How does a small protein grip the exposed edge of a β-sheet? The backbone there offers hydrogen bonds, but water offers them too, so a binder must also suit the greasy and charged side chains around it. Our site is such an edge, flanked by helices, on a tRNA-splicing endonuclease from Thermoproteaceae.

The target: MIGYLRGLAVIVEDVEFARRLYKEGFYGRFLGYDKVKRDEVEKINAPLILGLYEALYLAEKGRLKVMGEDGREVAPEELAALGRERMRNFDEIYKIYKYFRDLGYVVKSGLKFGALFSVYEKGPGIDHAPMVVVFLEPDKGISATDITRGGRLSHSVRKTWTLATVLRQTGEVVLLGFGWARL

The starting minibinder, 66 residues long: RDFMYVYVIIIDDEGRPSEGYMFELDEEEIEEFAKALSGADPGDLAKDLIKLFKKKSGYKDTRFPR

Predicted complex (target, then binder):
């Protein structure tokens, strides 16, 4: 199953494969569409655009073969090297991405929340609210205001807020989050 | 009734959860928790959080997410 590397995106042109990826995990975004419900996917006849984290994950799982502009296969290691060259904290952020995906969550961009990722159990348009994951760069401190605001925001809007950072000495990732439960 | 919890999960260099901590907080405890973490060095953040959680009465060790 093939995707074509173009810049920092991978394009899946095979419509049936694109539909399968989207139905199975909300991978990518269909070209020319903003949001597609899972039950409307069979009506879509457009390529799927995968982000580099999505493409690397699928390639490492053997679900995607990536082809470069020169017609040669791009190995997962080469996708990762591209990410390290072009995107800040690529390895650290990919560890976070992979952690949630391996647990069966759907991971989408958090850009509209000023965050790294939006994480869903079932998917956008199905879950009431995502978990919002904010990346804290390793060289930054965490303030009392950041923690208090996270707690208030998660309570007010019923979203889980997670701060993610990396321990530089060990390469370990730390998730510090605020969650809510209702009885 | 709603309640809030705070969790810490450490993910090793292979992408696997190696440690996890969670405890339930009320609003006053959130402020105390935030004061204890204020100015924490991000390089040592995980170790400081784990020490703080282990001192906190009522914490639960759990993996996240579940």

The binder lays its first strand along the target's strand from V173 to A181, and its two helices and tail lie against the neighbouring surfaces. Every structure here, and every gain, loss or tie, comes from computation rather than measurement. Each mutant is built on, and compared with, the baseline: the best design so far. Edited residues always belong to the binder, and the partners they touch belong to the target.

Take I10N with F33E. On the first strand, I10 lies against target E172, while F33, in the first helix, rests on target L176. Does this mutant hold on more tightly? Seemingly not; its predicted grip loosens. No reliable bound structure emerges, so we cannot inspect new contacts. Both edits make a greasy side chain polar, and burying a charge beside leucine would plausibly be costly.

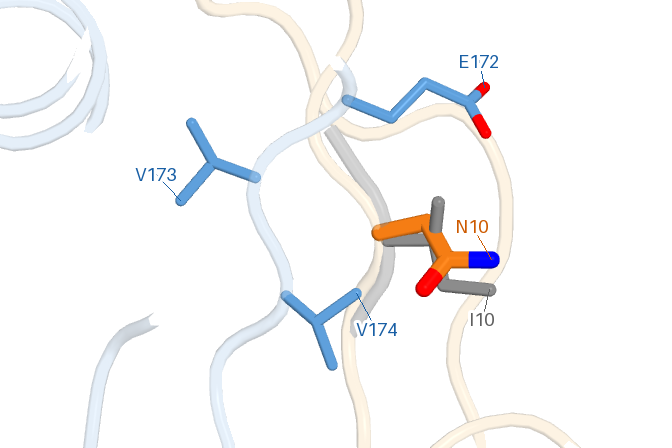
I10N near target E172, V173 and V174, with the old side chain gray, the new one orange and the target's residues blue. Each close-up shows one of several predicted models, with close polar atoms joined by dashes; the description keeps to bonds found in a majority of the models.

Now F3K and M4S, early in the strand. F3 touches target A181 and L183, and M4 touches F178 and W180. What's the verdict? Neutral: predicted binding is about the same. K3 keeps the backbone hydrogen bond to A181 and still reaches L183, while S4 bonds to target H155. Binder E31 also gains a salt bridge with target R152, so polar contacts may compensate for the lost packing.

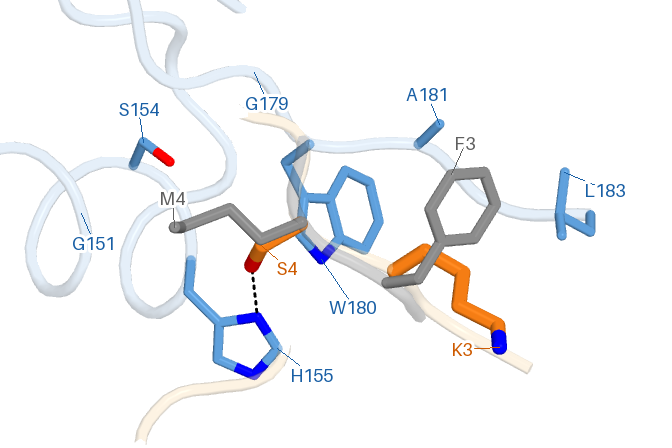
F3K and M4S beside target H155, W180, A181 and L183.

R1 bonds through its backbone to target L183, and S38, just past the first helix, touches target A144. Is predicted binding lower or higher after R1H and S38L? Higher, and this mutant becomes the baseline. H1 keeps the same bond, while L38 covers both A144 and I147. Leucine on a nonpolar patch is an attractive explanation, though the two edits are not tested apart.

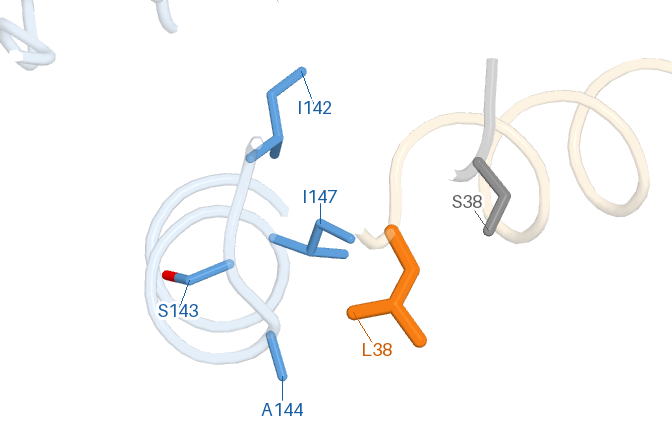
S38L near target A144 and I147, with the old binder laid onto the new pose.

D2 forms a salt bridge with target R182, and G15, in a loop, grazes target K95. What happens when the binder carries D2M and G15E? Predicted binding deteriorates. M2 lies against V157, W180 and R182, and E15 finds no lasting partner. Added packing apparently fails to replace the charge pair, though removing a loop glycine could also hurt.

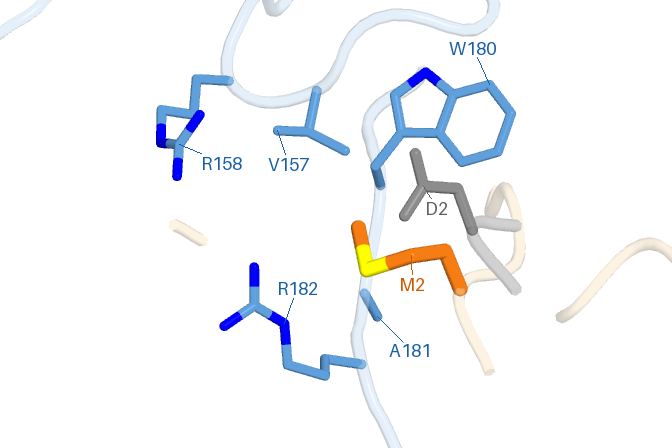
D2M among target V157, R158, W180 and R182.

Consider V6A, I9L and P42A. V6 touches target F178, I9 touches Y99 and L175, and P42, in the loop between the helices, touches L136, I142 and T165. How does predicted affinity change? It holds steady, and we keep the baseline. A6 and L9 retain their partners, while A42 reaches only T165. These nonpolar swaps seem tolerable, perhaps because the strand still makes its main contacts.

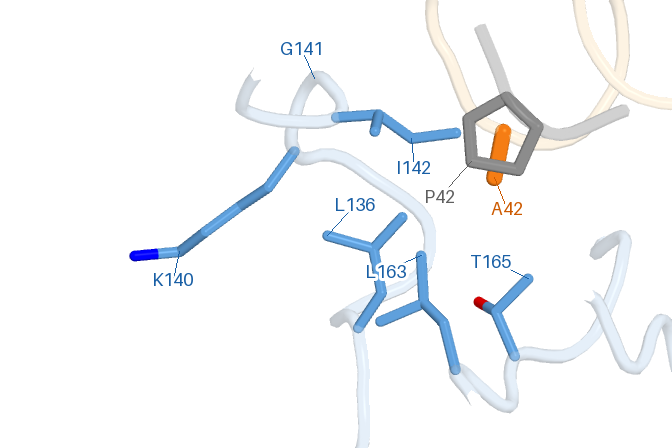
P42A near target L136, I142 and T165.

Next come two loop edits, D12L and G39V. D12 brushes target K95 and E172, and G39 shares a backbone hydrogen bond with target I142. Does binding get worse or better? Much worse, by prediction, with no trustworthy complex to examine. Glycine can adopt backbone angles that valine resists, and aspartate often stabilizes turns, so either edit might distort its loop.

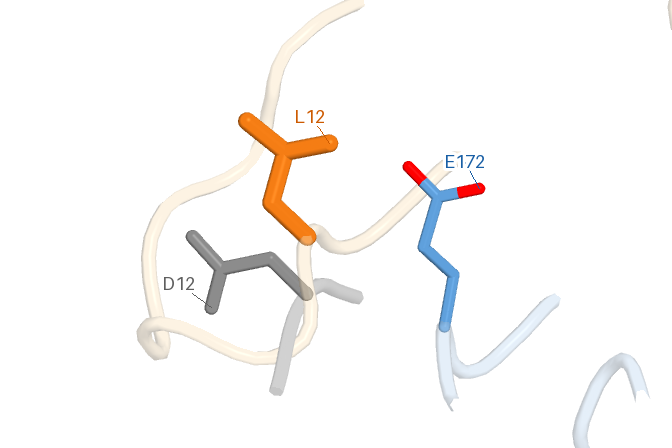
D12L beside target E172.

In the second helix, L45 only skims target I142 and L176, and L49 skims L176. Does the mutant with L45V and L49F hold on more tightly? Seemingly not; its modelled grip stays similar. Neither new side chain makes a consistent contact, and there was probably little to lose at these marginal positions.

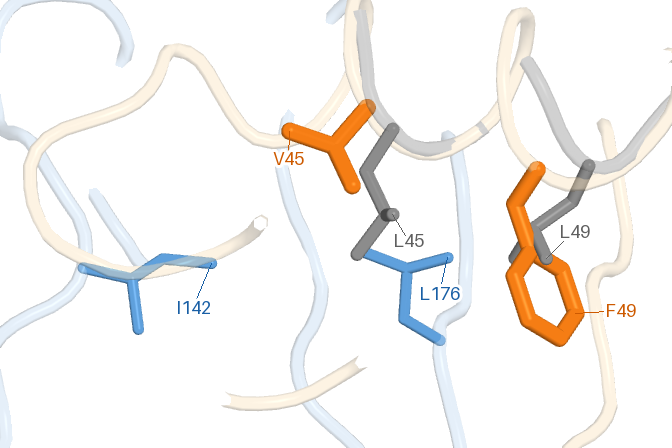
L45V and L49F near target I142 and L176.

V8, on the strand, is just within reach of target V174, L175 and L176, and D13, in the following loop, makes a salt bridge with target K95. What's the verdict on V8L with D13N? Favourable: predicted binding improves, and both edits join the baseline. L8 settles against V174, N13 bonds to the backbone of T170, and binder I11 now leans on K95. Longer reach and a new hydrogen bond together appear to outweigh the salt bridge.

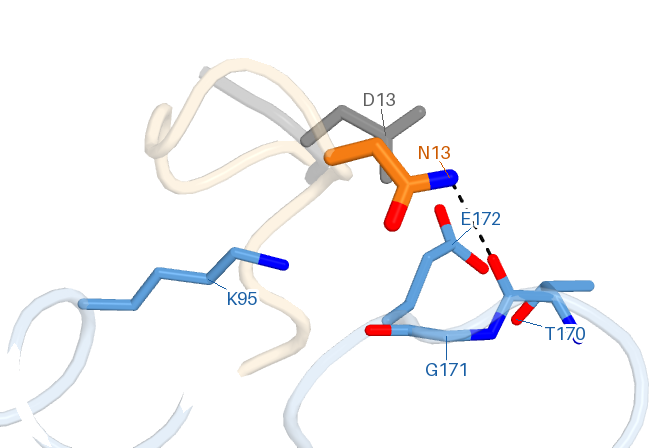
D13N near target K95, T170, G171 and E172.

In this baseline, P42 sits against target K140, G141 and T165. The terminal R66 rests on target Y105 and bonds to the backbone of L103. Is predicted binding lower or higher after P42K and R66H? Lower. K42 merely grazes R168, and H66 makes a backbone hydrogen bond to Y105. Binder D41 also loses its salt bridge with R168. Alanine was tolerated at 42, so the trouble may be a positive charge near target lysine and arginine, or the altered tail.

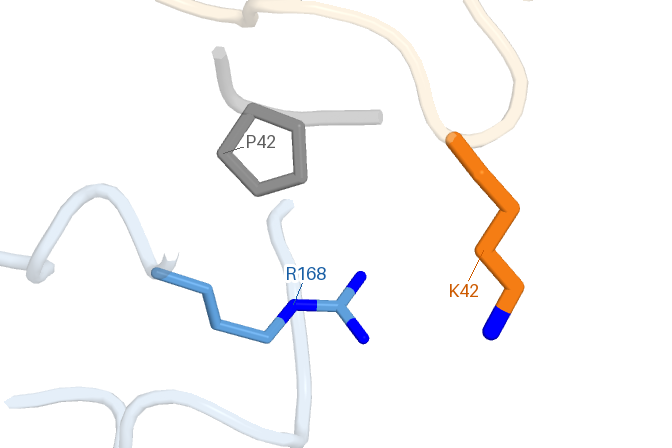
P42K near target R168, with the old binder laid onto the new pose.

I9 touches target Y99 and L175, and I11 touches those two plus K95 and V173; both also pair with the target's backbone. What happens with I9V and I11N? Predicted binding deteriorates sharply, and no credible bound arrangement is found. Shortening one side chain and making the other polar probably strips the cover from a shared hydrophobic patch.

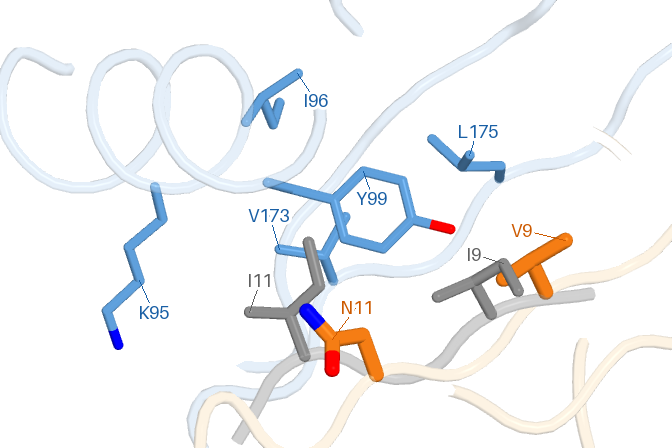
I9V and I11N facing target K95, Y99, V173 and L175.

Try D2N, L49Y and P65M. D2 pairs with target R182, L49 now rests on L176, and P65, in the tail, touches Y105 and M131. What does predicted affinity do? It falls. N2 lies on W180 without a salt bridge, and neither Y49 nor M65 keeps a partner. Both uncharged replacements for D2 have come in weaker mutants, which suggests the charge matters, although neither came alone.

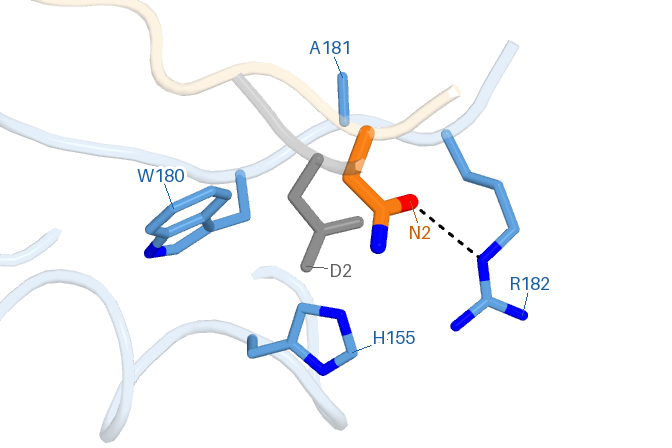
D2N near target W180 and R182, with the old binder laid onto the new pose.

Back in the first helix, I30 has no regular partner, while F33 touches target L176 and F178. Do I30R and F33L make binding worse or better? Most likely neither, by prediction. R30 stays unengaged, and L33 keeps contact with F178. Set beside the mutant carrying F33E, this suggests that position 33 needs nonpolar character more than it needs a ring.

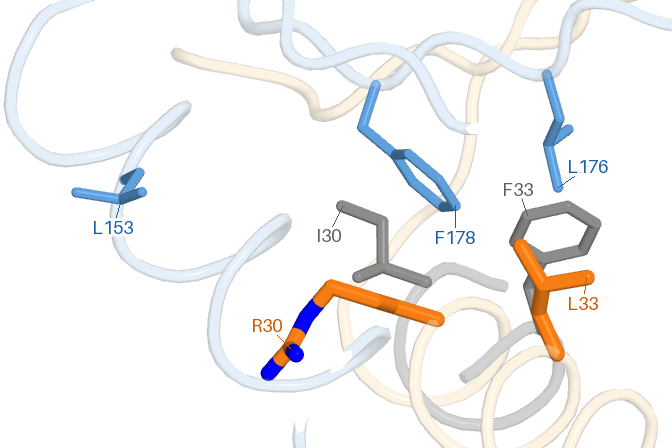
I30R and F33L near target L176 and F178.

Y5 lies over target G179 and W180, I10 against E172, and R66 against Y105. With Y5T, I10N and R66W, does the binder hold on more tightly? Seemingly not; its predicted grip loosens greatly. T5 keeps its backbone bond but loses the packing, N10 hydrogen-bonds to E172, and W66 shifts to M131 and T160. Lost nonpolar cover along the strand is a likely cause. I10N has now appeared in two weaker mutants, though never by itself.

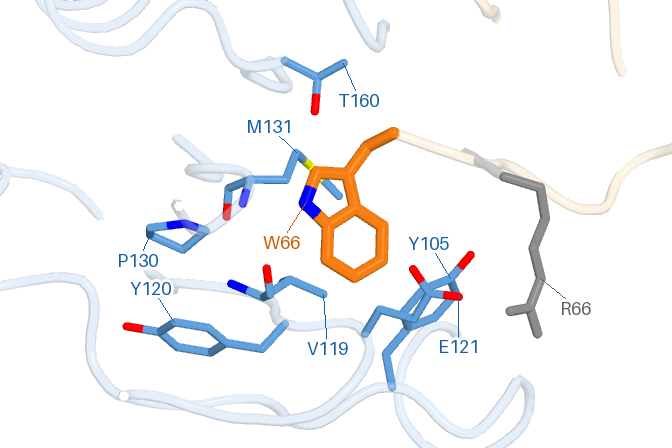
R66W near target Y105, M131 and T160, with the old binder laid onto the new pose.

Y7, in mid-strand, hydrogen-bonds to target T162 and lies over T162 and G177. L37, in the first helix, touches I147 and F178, and R63, in the tail, touches L103. What's the verdict on Y7L, L37Q and R63N? Unfavourable, with weaker predicted binding. L7 retains only the backbone bond to G177, and Q37 and N63 lose their partners. Giving up a flat ring and a greasy helix contact could each contribute.

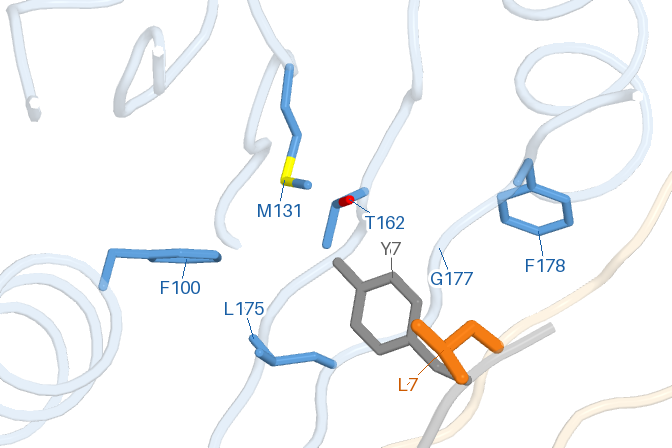
Y7L near target T162, L175 and G177.

I11 nestles among target K95, Y99, V173 and L175; P17, in a loop, rests on Y99; and A34, in the first helix, just reaches I147. Is predicted binding lower or higher after I11F, P17R and A34L? Far lower. F11 keeps Y99 and V173 but loses the other two, R17 makes no stable contact, and L34 gains nothing. Since mutants with asparagine and phenylalanine at 11 both fare badly, isoleucine's shape may matter as well as its greasiness.

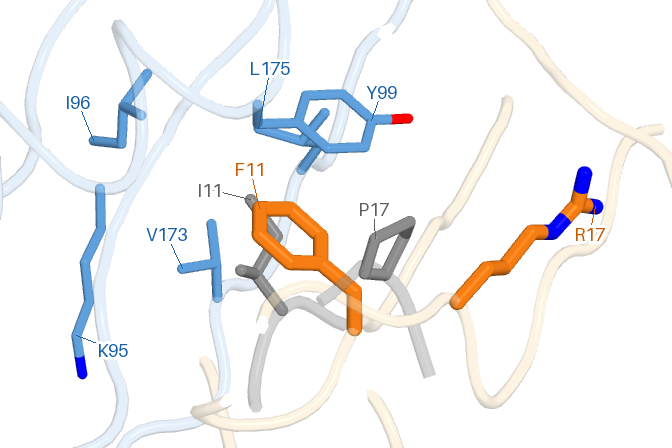
I11F and P17R near target K95, Y99, V173 and L175.

Return to Y7, with its hold on target T162 and G177, and to the unengaged I30. What happens with Y7H and I30W? Predicted binding stays level, so the baseline stands. H7, like L7, keeps only the backbone bond, but W30 reaches target F178 and binder F64 picks up Y99 and T162. These gains may offset the loss, and tyrosine's hydrogen bond appears not to be indispensable.

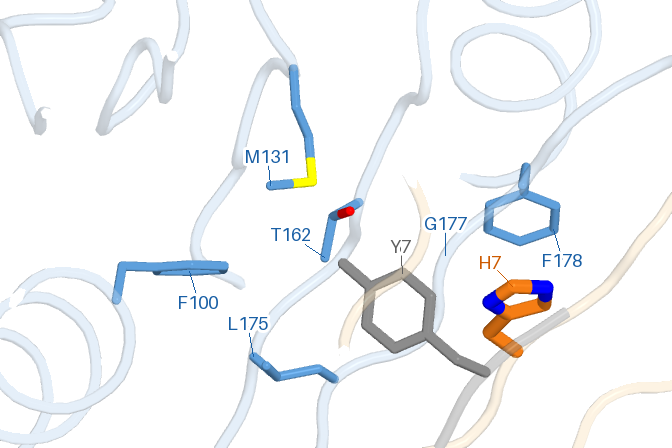
Y7H near target T162, L175 and G177.

Now take D2E, E31D and A40L. D2 pairs with target R182, E31 in the first helix has no steady partner, and the loop residue A40 bonds through its backbone to target I142. How does predicted affinity change? It rises greatly, and all three edits are kept. E2 makes a salt bridge with R158 while lying against W180 and R182. D31 bonds to T148 and pairs with R152, whereas L40 has no lasting contact. Better-placed acids beside target arginines are the likeliest explanation, though the edits share the credit.

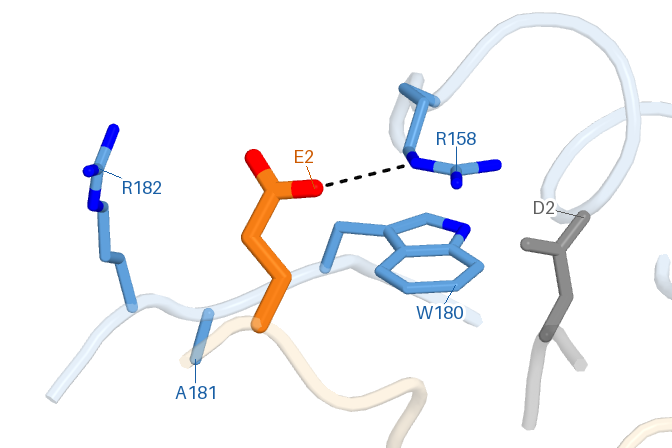
D2E near target R158, W180 and R182, with the old binder laid onto the new pose.

That mutant is the best overall, predicted to bind far better than the start, with a confidently modelled interface. It carries R1H, D2E, V8L, D13N, E31D, S38L and A40L.

Its sequence: HEFMYVYLIIIDNEGRPSEGYMFELDEEEIDEFAKALLGLDPGDLAKDLIKLFKKKSGYKDTRFPR

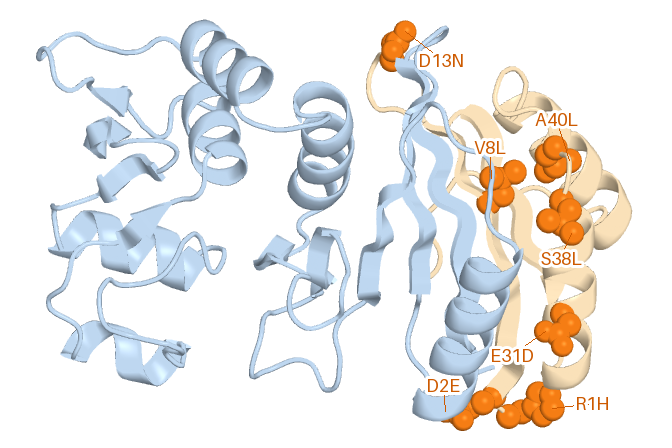
The whole final complex, with the target pale blue, the binder pale orange and the side chains that differ from the start as orange spheres.

So what does this target want? The predictions favour a strand whose positions 3, 5, 7, 9 and 11 pair with the backbone of target A181, G179, G177, L175 and V173. Along it they favour tyrosine at 5 over W180, a ring at 7, isoleucine or leucine at 9, and isoleucine at 10 and 11. In and just after the first helix, nonpolar side chains at 33, 37 and 38 suit target F178, I147 and A144. Around the rim, they favour acids at 2 and 31 near R158, R182 and R152, and asparagine at 13 beside T170. Positions 3, 4, 30 and 45 appear more forgiving.

They disfavour removing the charge at 2, making 10, 11, 33 or 37 polar, enlarging 11, putting lysine at 42, and disturbing D12, G39 or the tail. Because every mutant combines edits, each of these preferences remains an inference.